# Design review of a nanobody against a DUF3299 protein

The target, a DUF3299 domain-containing protein from Acetobacteraceae: MTARMAAMFGLVLVAAGAAAAQEGELWEPATTTAMAITGRVTFAPDRITFGNRASLPLEPAGEIPNFRAEGQRVTAALYRVTEPANPVLLRGSRLCAQGRPVRAIVVWQPPPIGAAPPGPSRAMAAFSSQTTPQEAEAAGSCGTFHYEVPQPRGPR

The starting nanobody (VHH): QVQLQESGGGLVQPGGSLRLSCTASESNMKIIFMGWYRQISGKERELVARIFNPDGDIDYSDSVKGRFTITRDNTKNTVYLQMNSLKRGDTAVYYCNALVFYKERYRDIWGQGTQVTVSS

The site combined a helical stretch of the target (Thr32 to Ile37), a loop region (Arg91 to Arg100) and residues around Cys142. The binder initially met the helix with Ile32 and Phe33 of CDR1 and Leu99 and Tyr106 of CDR3, while CDR2 faced target Met35 and Arg91. Numbering is sequential along each chain and follows no antibody scheme.

All structures and binding outcomes here were computed, not measured. Each round modified the best design so far, called the template.

## Round 1: position 30

Binder lysine 30, which grazed target Gly92 and Ser93, was changed to proline. In this binder, the substitution was predicted to reduce binding, and it was dropped. Pro30 made no lasting target contact, and its rigid backbone may have suited CDR1 poorly.

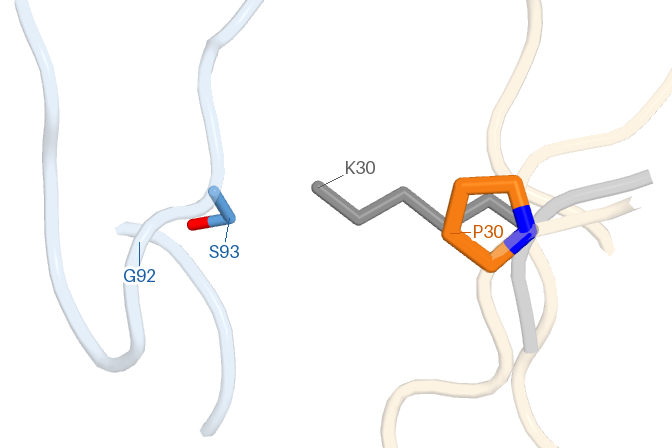
Lysine 30 (old side chain, gray) to proline (new, orange), with target Gly92 and Ser93 (blue). Dashes in these pictures mark polar contacts in a single prediction; the text counts only contacts that most of the models share.

## Round 2: position 105

Binder arginine 105 was changed to glycine. The arginine lay against target Glu137, Ser141 and Cys142 and hydrogen-bonded to Ser141. Introduced into the binder, glycine compromised predicted affinity, so the template stayed. Gly105 only brushed Cys142, and its flexibility may have loosened CDR3.

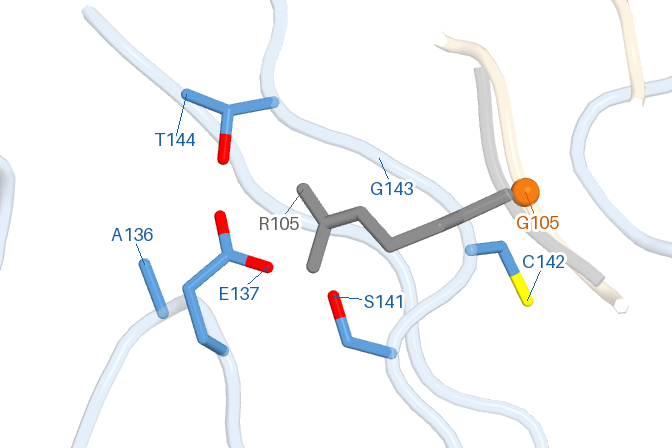
Arginine 105 to glycine, with target Glu137, Ser141 and Cys142.

## Round 3: position 32

Binder isoleucine 32, resting on target Ile37, was changed to leucine. Under this substitution, modelled binding was far worse, and isoleucine was retained. Leu32 still reached Ile37, but binder Tyr106 lost its contact with target Thr33. Moving the side chain's branch point probably disturbed the surrounding fit.

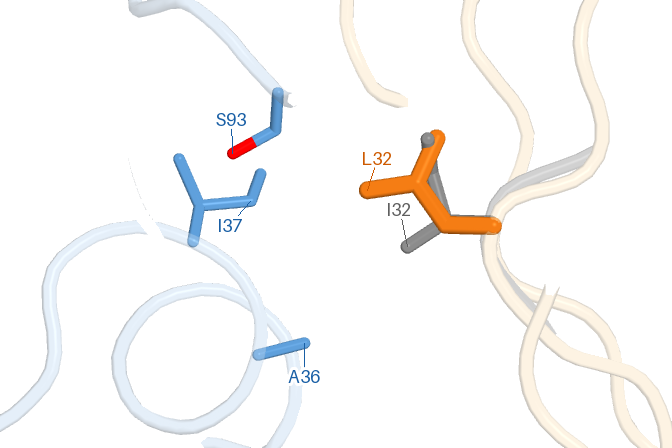
Isoleucine 32 to leucine, with target Ala36, Ile37 and Ser93.

## Round 4: position 105

Binder arginine 105, still against target Glu137, Ser141 and Cys142, was changed to glutamine. The binder bearing it outperformed the template in the prediction and replaced it. Gln105 touched Ser141 and Cys142 only lightly, while binder Tyr106 lost its packing against target Arg94 and Leu95 and its backbone hydrogen bond with Cys142. These losses did not explain the gain.

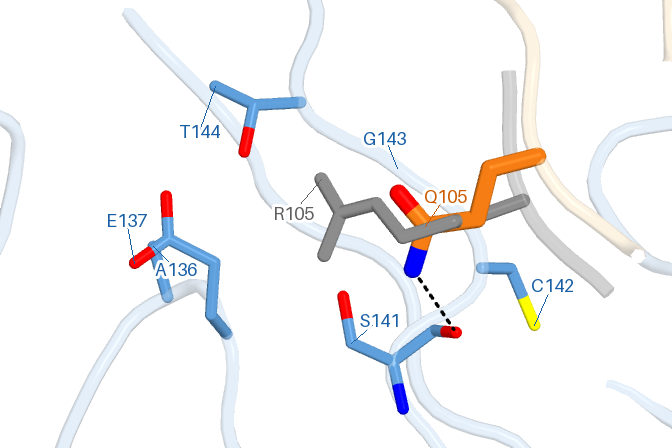
Arginine 105 to glutamine, with target Glu137, Ser141 and Cys142.

## Round 5: positions 30 and 99

Binder lysine 30 was changed to arginine, and leucine 99 to phenylalanine. The lysine skimmed target Gly92 and Ser93, and the leucine sat against Thr33 and Ile37. Carrying both, the binder was severely impaired in predicted binding and was discarded. It could not be placed reliably on the target. Phenylalanine may have crowded the helix, but neither substitution was tested alone.

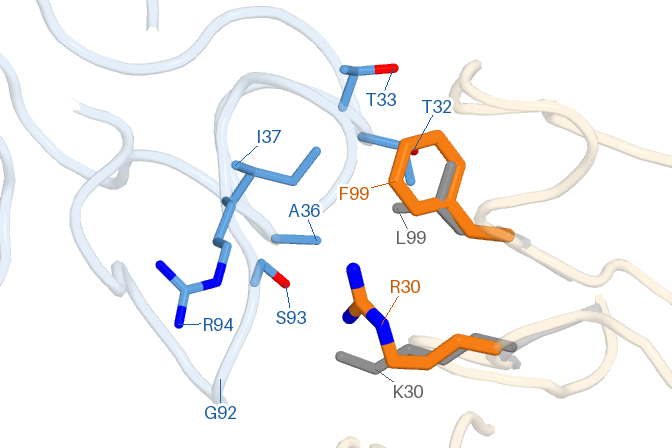
Lysine 30 to arginine and leucine 99 to phenylalanine, with target Thr33, Ile37, Gly92 and Ser93.

## Round 6: position 108

Binder aspartate 108, in faint contact with target Thr32, was changed to glutamate. In this binder, the substitution left predicted binding essentially unaltered and was not adopted. Glu108 hydrogen-bonded to Thr32, presumably through its longer reach, but such a bond may gain little over bonds to water.

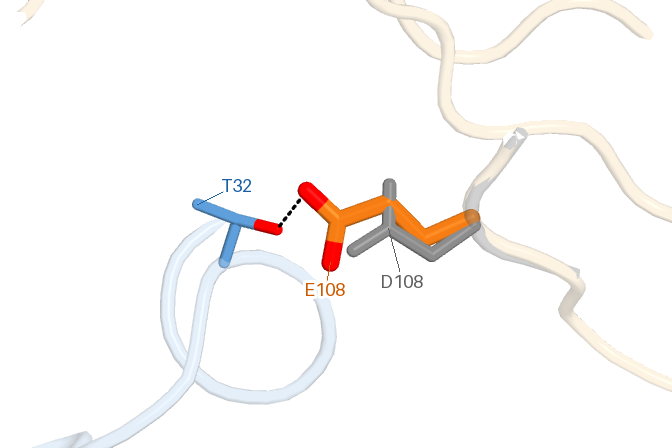
Aspartate 108 to glutamate, with target Thr32.

## Round 7: position 33

Binder phenylalanine 33, which covered target Thr32 and Ala36, was changed to leucine. Introduced into the binder, leucine improved predicted affinity and entered the template. Leu33 kept Thr32 but gave up Ala36, and binder Leu99 now also reached Thr32. The smaller side chain may have let the helix settle closer to CDR3.

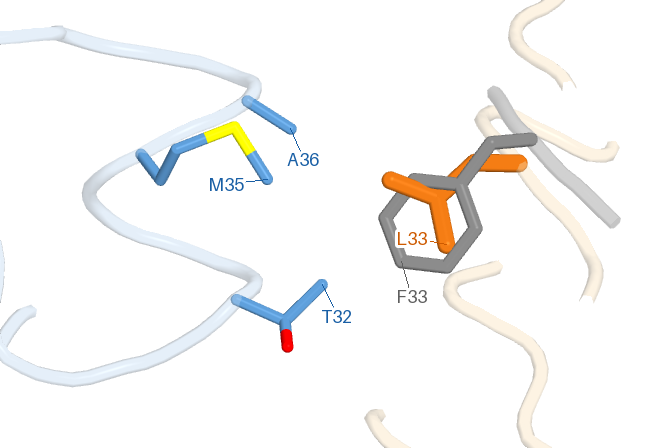
Phenylalanine 33 to leucine, with target Thr32, Met35 and Ala36.

## Round 8: position 99

Binder leucine 99, nestled against target Thr32, Thr33 and Ile37, was changed to glutamine. Under this substitution, computed binding was far worse, so leucine stayed. No dependable binding arrangement emerged. A polar amide was probably a poor partner for the methyl groups on this helical face.

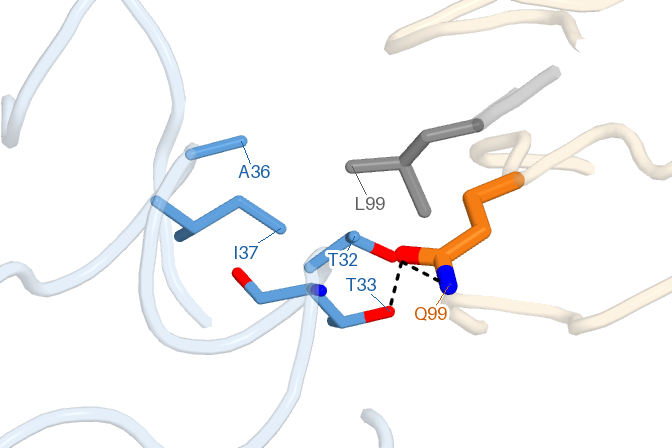
Leucine 99 to glutamine, with target Thr32, Thr33, Ala36 and Ile37.

## Round 9: position 55

Binder aspartate 55, which in this template formed a salt bridge with target Arg91, was changed to glycine. The binder bearing it fell far below the template in predicted binding and was set aside. Gly55 had no stable contact, and the bridge from binder Asp57 to Arg91 also vanished. Lost charge and a looser CDR2 could both have contributed.

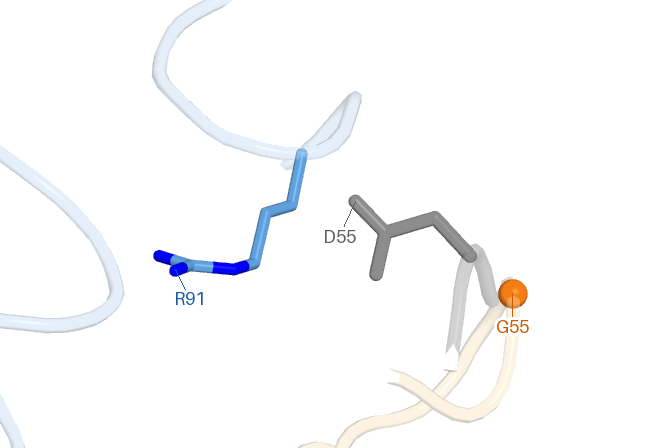
Aspartate 55 to glycine, with target Arg91.

## Round 10: positions 53 and 108

Binder asparagine 53 and aspartate 108 were each changed to serine. The former grazed target Arg91, and the latter Thr32 and Thr33. Carrying the pair, the binder was impaired in modelled binding, and the template stood. Ser53 still grazed Arg91, whereas Ser108 made no persistent contact. Either original residue might have supported its loop, but their effects could not be separated.

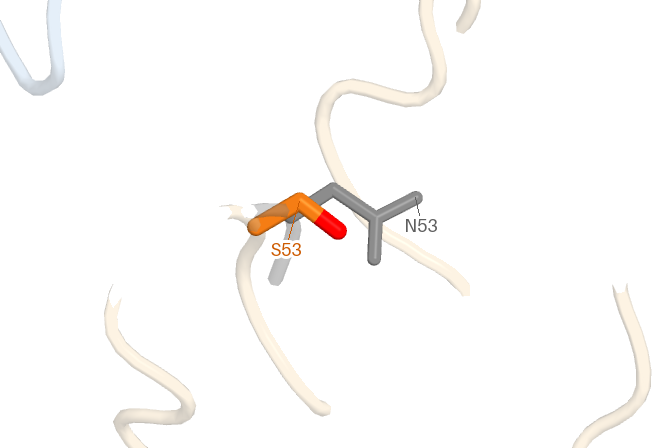
Asparagine 53 to serine, with no target residue near enough to draw.

## Round 11: position 101

Binder phenylalanine 101, lying against target Ala97, was changed to glycine. In this binder, the substitution sharply reduced predicted binding and was rejected. The complex could no longer be modelled with confidence. Removing the ring likely cost both nonpolar contact and CDR3 rigidity.

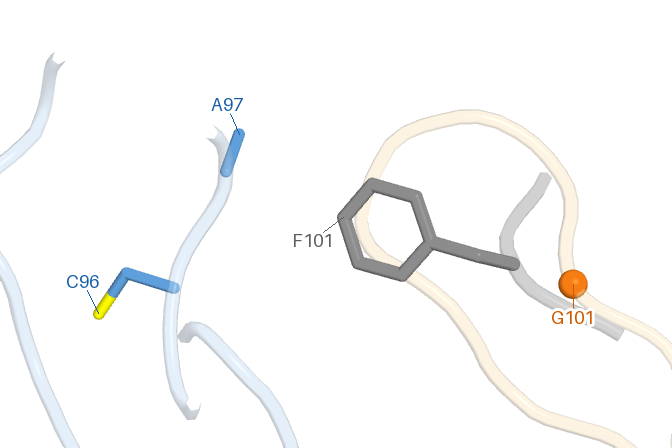
Phenylalanine 101 to glycine, with target Cys96 and Ala97.

## Round 12: positions 105 and 108

Binder glutamine 105 was changed to isoleucine, and aspartate 108 to glutamate. The glutamine lightly touched target Ser141 and Cys142, and the aspartate Thr32 and Thr33. Introduced together, the substitutions improved predicted affinity, and both were carried forward. Ile105 kept the same light contacts, while Glu108 hydrogen-bonded to Thr32. Glutamate alone had been neutral on an earlier template, suggesting that the gain came from isoleucine, perhaps by stiffening CDR3, or from the combination.

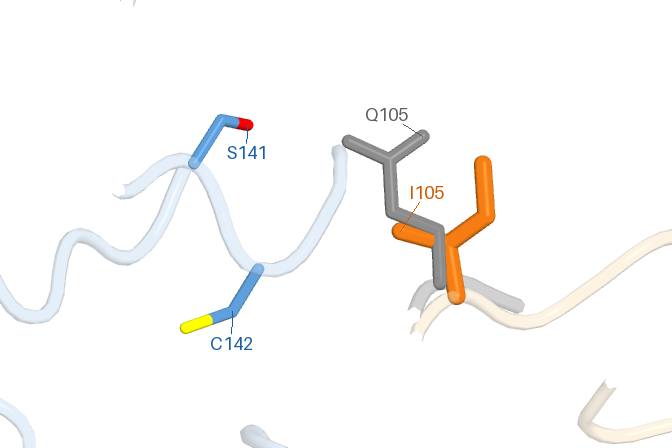
Glutamine 105 to isoleucine, with target Ser141 and Cys142.

## Round 13: positions 52 and 106

Binder phenylalanine 52 was changed to tyrosine, and tyrosine 106 to asparagine. Phe52 leaned on target Met35 and Arg91. Tyr106 contacted target Thr33 and Ile37 and hydrogen-bonded to the Arg94 backbone. Under these substitutions, predicted binding was far worse, and neither was kept.

Tyr52 preserved the old contacts, but Asn106 held only Ile37. Binder Ile32 lost target Ile37 and binder Leu99 lost target Thr32, although that threonine gained a hydrogen bond from binder Tyr37 and packing from Glu108. Losing the ring that spanned helix and loop was a plausible cause, though it was not isolated.

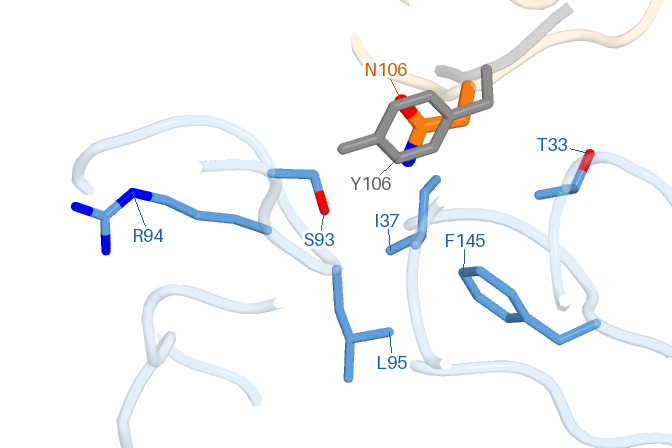
Tyrosine 106 to asparagine, with target Thr33, Ile37 and Arg94.

## Round 14: positions 33 and 105

Binder leucine 33 was changed to isoleucine, and isoleucine 105 to valine. Leu33 rested on target Thr32, and Ile105 brushed Ser141 and Cys142. Carrying both, the binder was greatly impaired in computed binding, so the template remained. Ile33 contacted target Ala36 instead, Val105 had no consistent contact, and binder Ile32 lost target Ile37. Branching nearer the backbone at position 33 may have shifted CDR1, but valine could also have contributed.

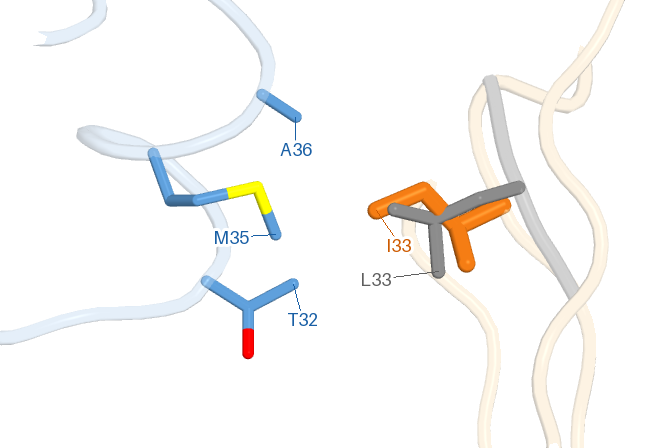
Leucine 33 to isoleucine, with target Thr32, Met35 and Ala36.

## Round 15: position 57

Binder aspartate 57, salt-bridged to target Arg91, was changed to tyrosine. The binder bearing it was predicted to perform like the template, which was retained. Tyr57 lay against Arg91, so ring contact may have compensated for the lost charge pairing.

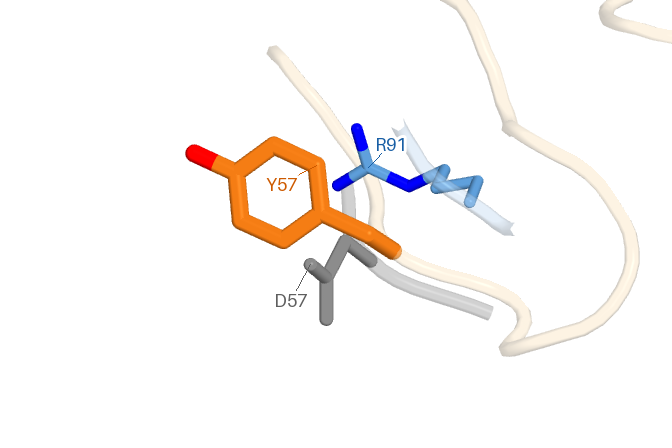
Aspartate 57 to tyrosine, with target Arg91.

## The resulting design and the target's preferences

The best design came from round 12: QVQLQESGGGLVQPGGSLRLSCTASESNMKIILMGWYRQISGKERELVARIFNPDGDIDYSDSVKGRFTITRDNTKNTVYLQMNSLKRGDTAVYYCNALVFYKEIYREIWGQGTQVTVSS

Its predicted binding was far better than that of the starting nanobody, and its interface was modelled with confidence. The net substitutions were phenylalanine 33 to leucine, arginine 105 to isoleucine and aspartate 108 to glutamate.

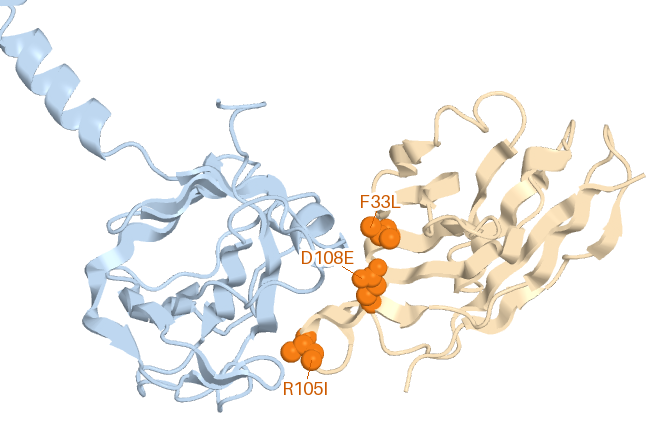
The final complex, with the target pale blue, the binder pale orange and side chains that differ from the start as orange spheres.

Against the target helix, the predictions favored precisely shaped aliphatic side chains: binder Ile32, Leu33 and Leu99. They also favored keeping the aromatic Phe101 against target Ala97, and designs in which Tyr106 linked the helix to the target's Arg94 backbone.

Near target Arg91, they favored the acidic binder Asp55, while position 57 accepted aspartate or tyrosine. Binder Phe52 also met Arg91, and Glu104 formed a salt bridge with target Arg100, but neither was tested individually. At binder position 105, glutamine was preferred to arginine, and isoleucine paired with Glu108 did best.

The predictions argued against glycine at binder positions 55, 101 and 105, proline at 30, leucine at 32 and glutamine at 99. Phe99, Asn106 and Ile33 appeared only in unfavorable pairs and remained suspect. Near this helix, even exchanging a side chain for its isomer could carry a large predicted cost.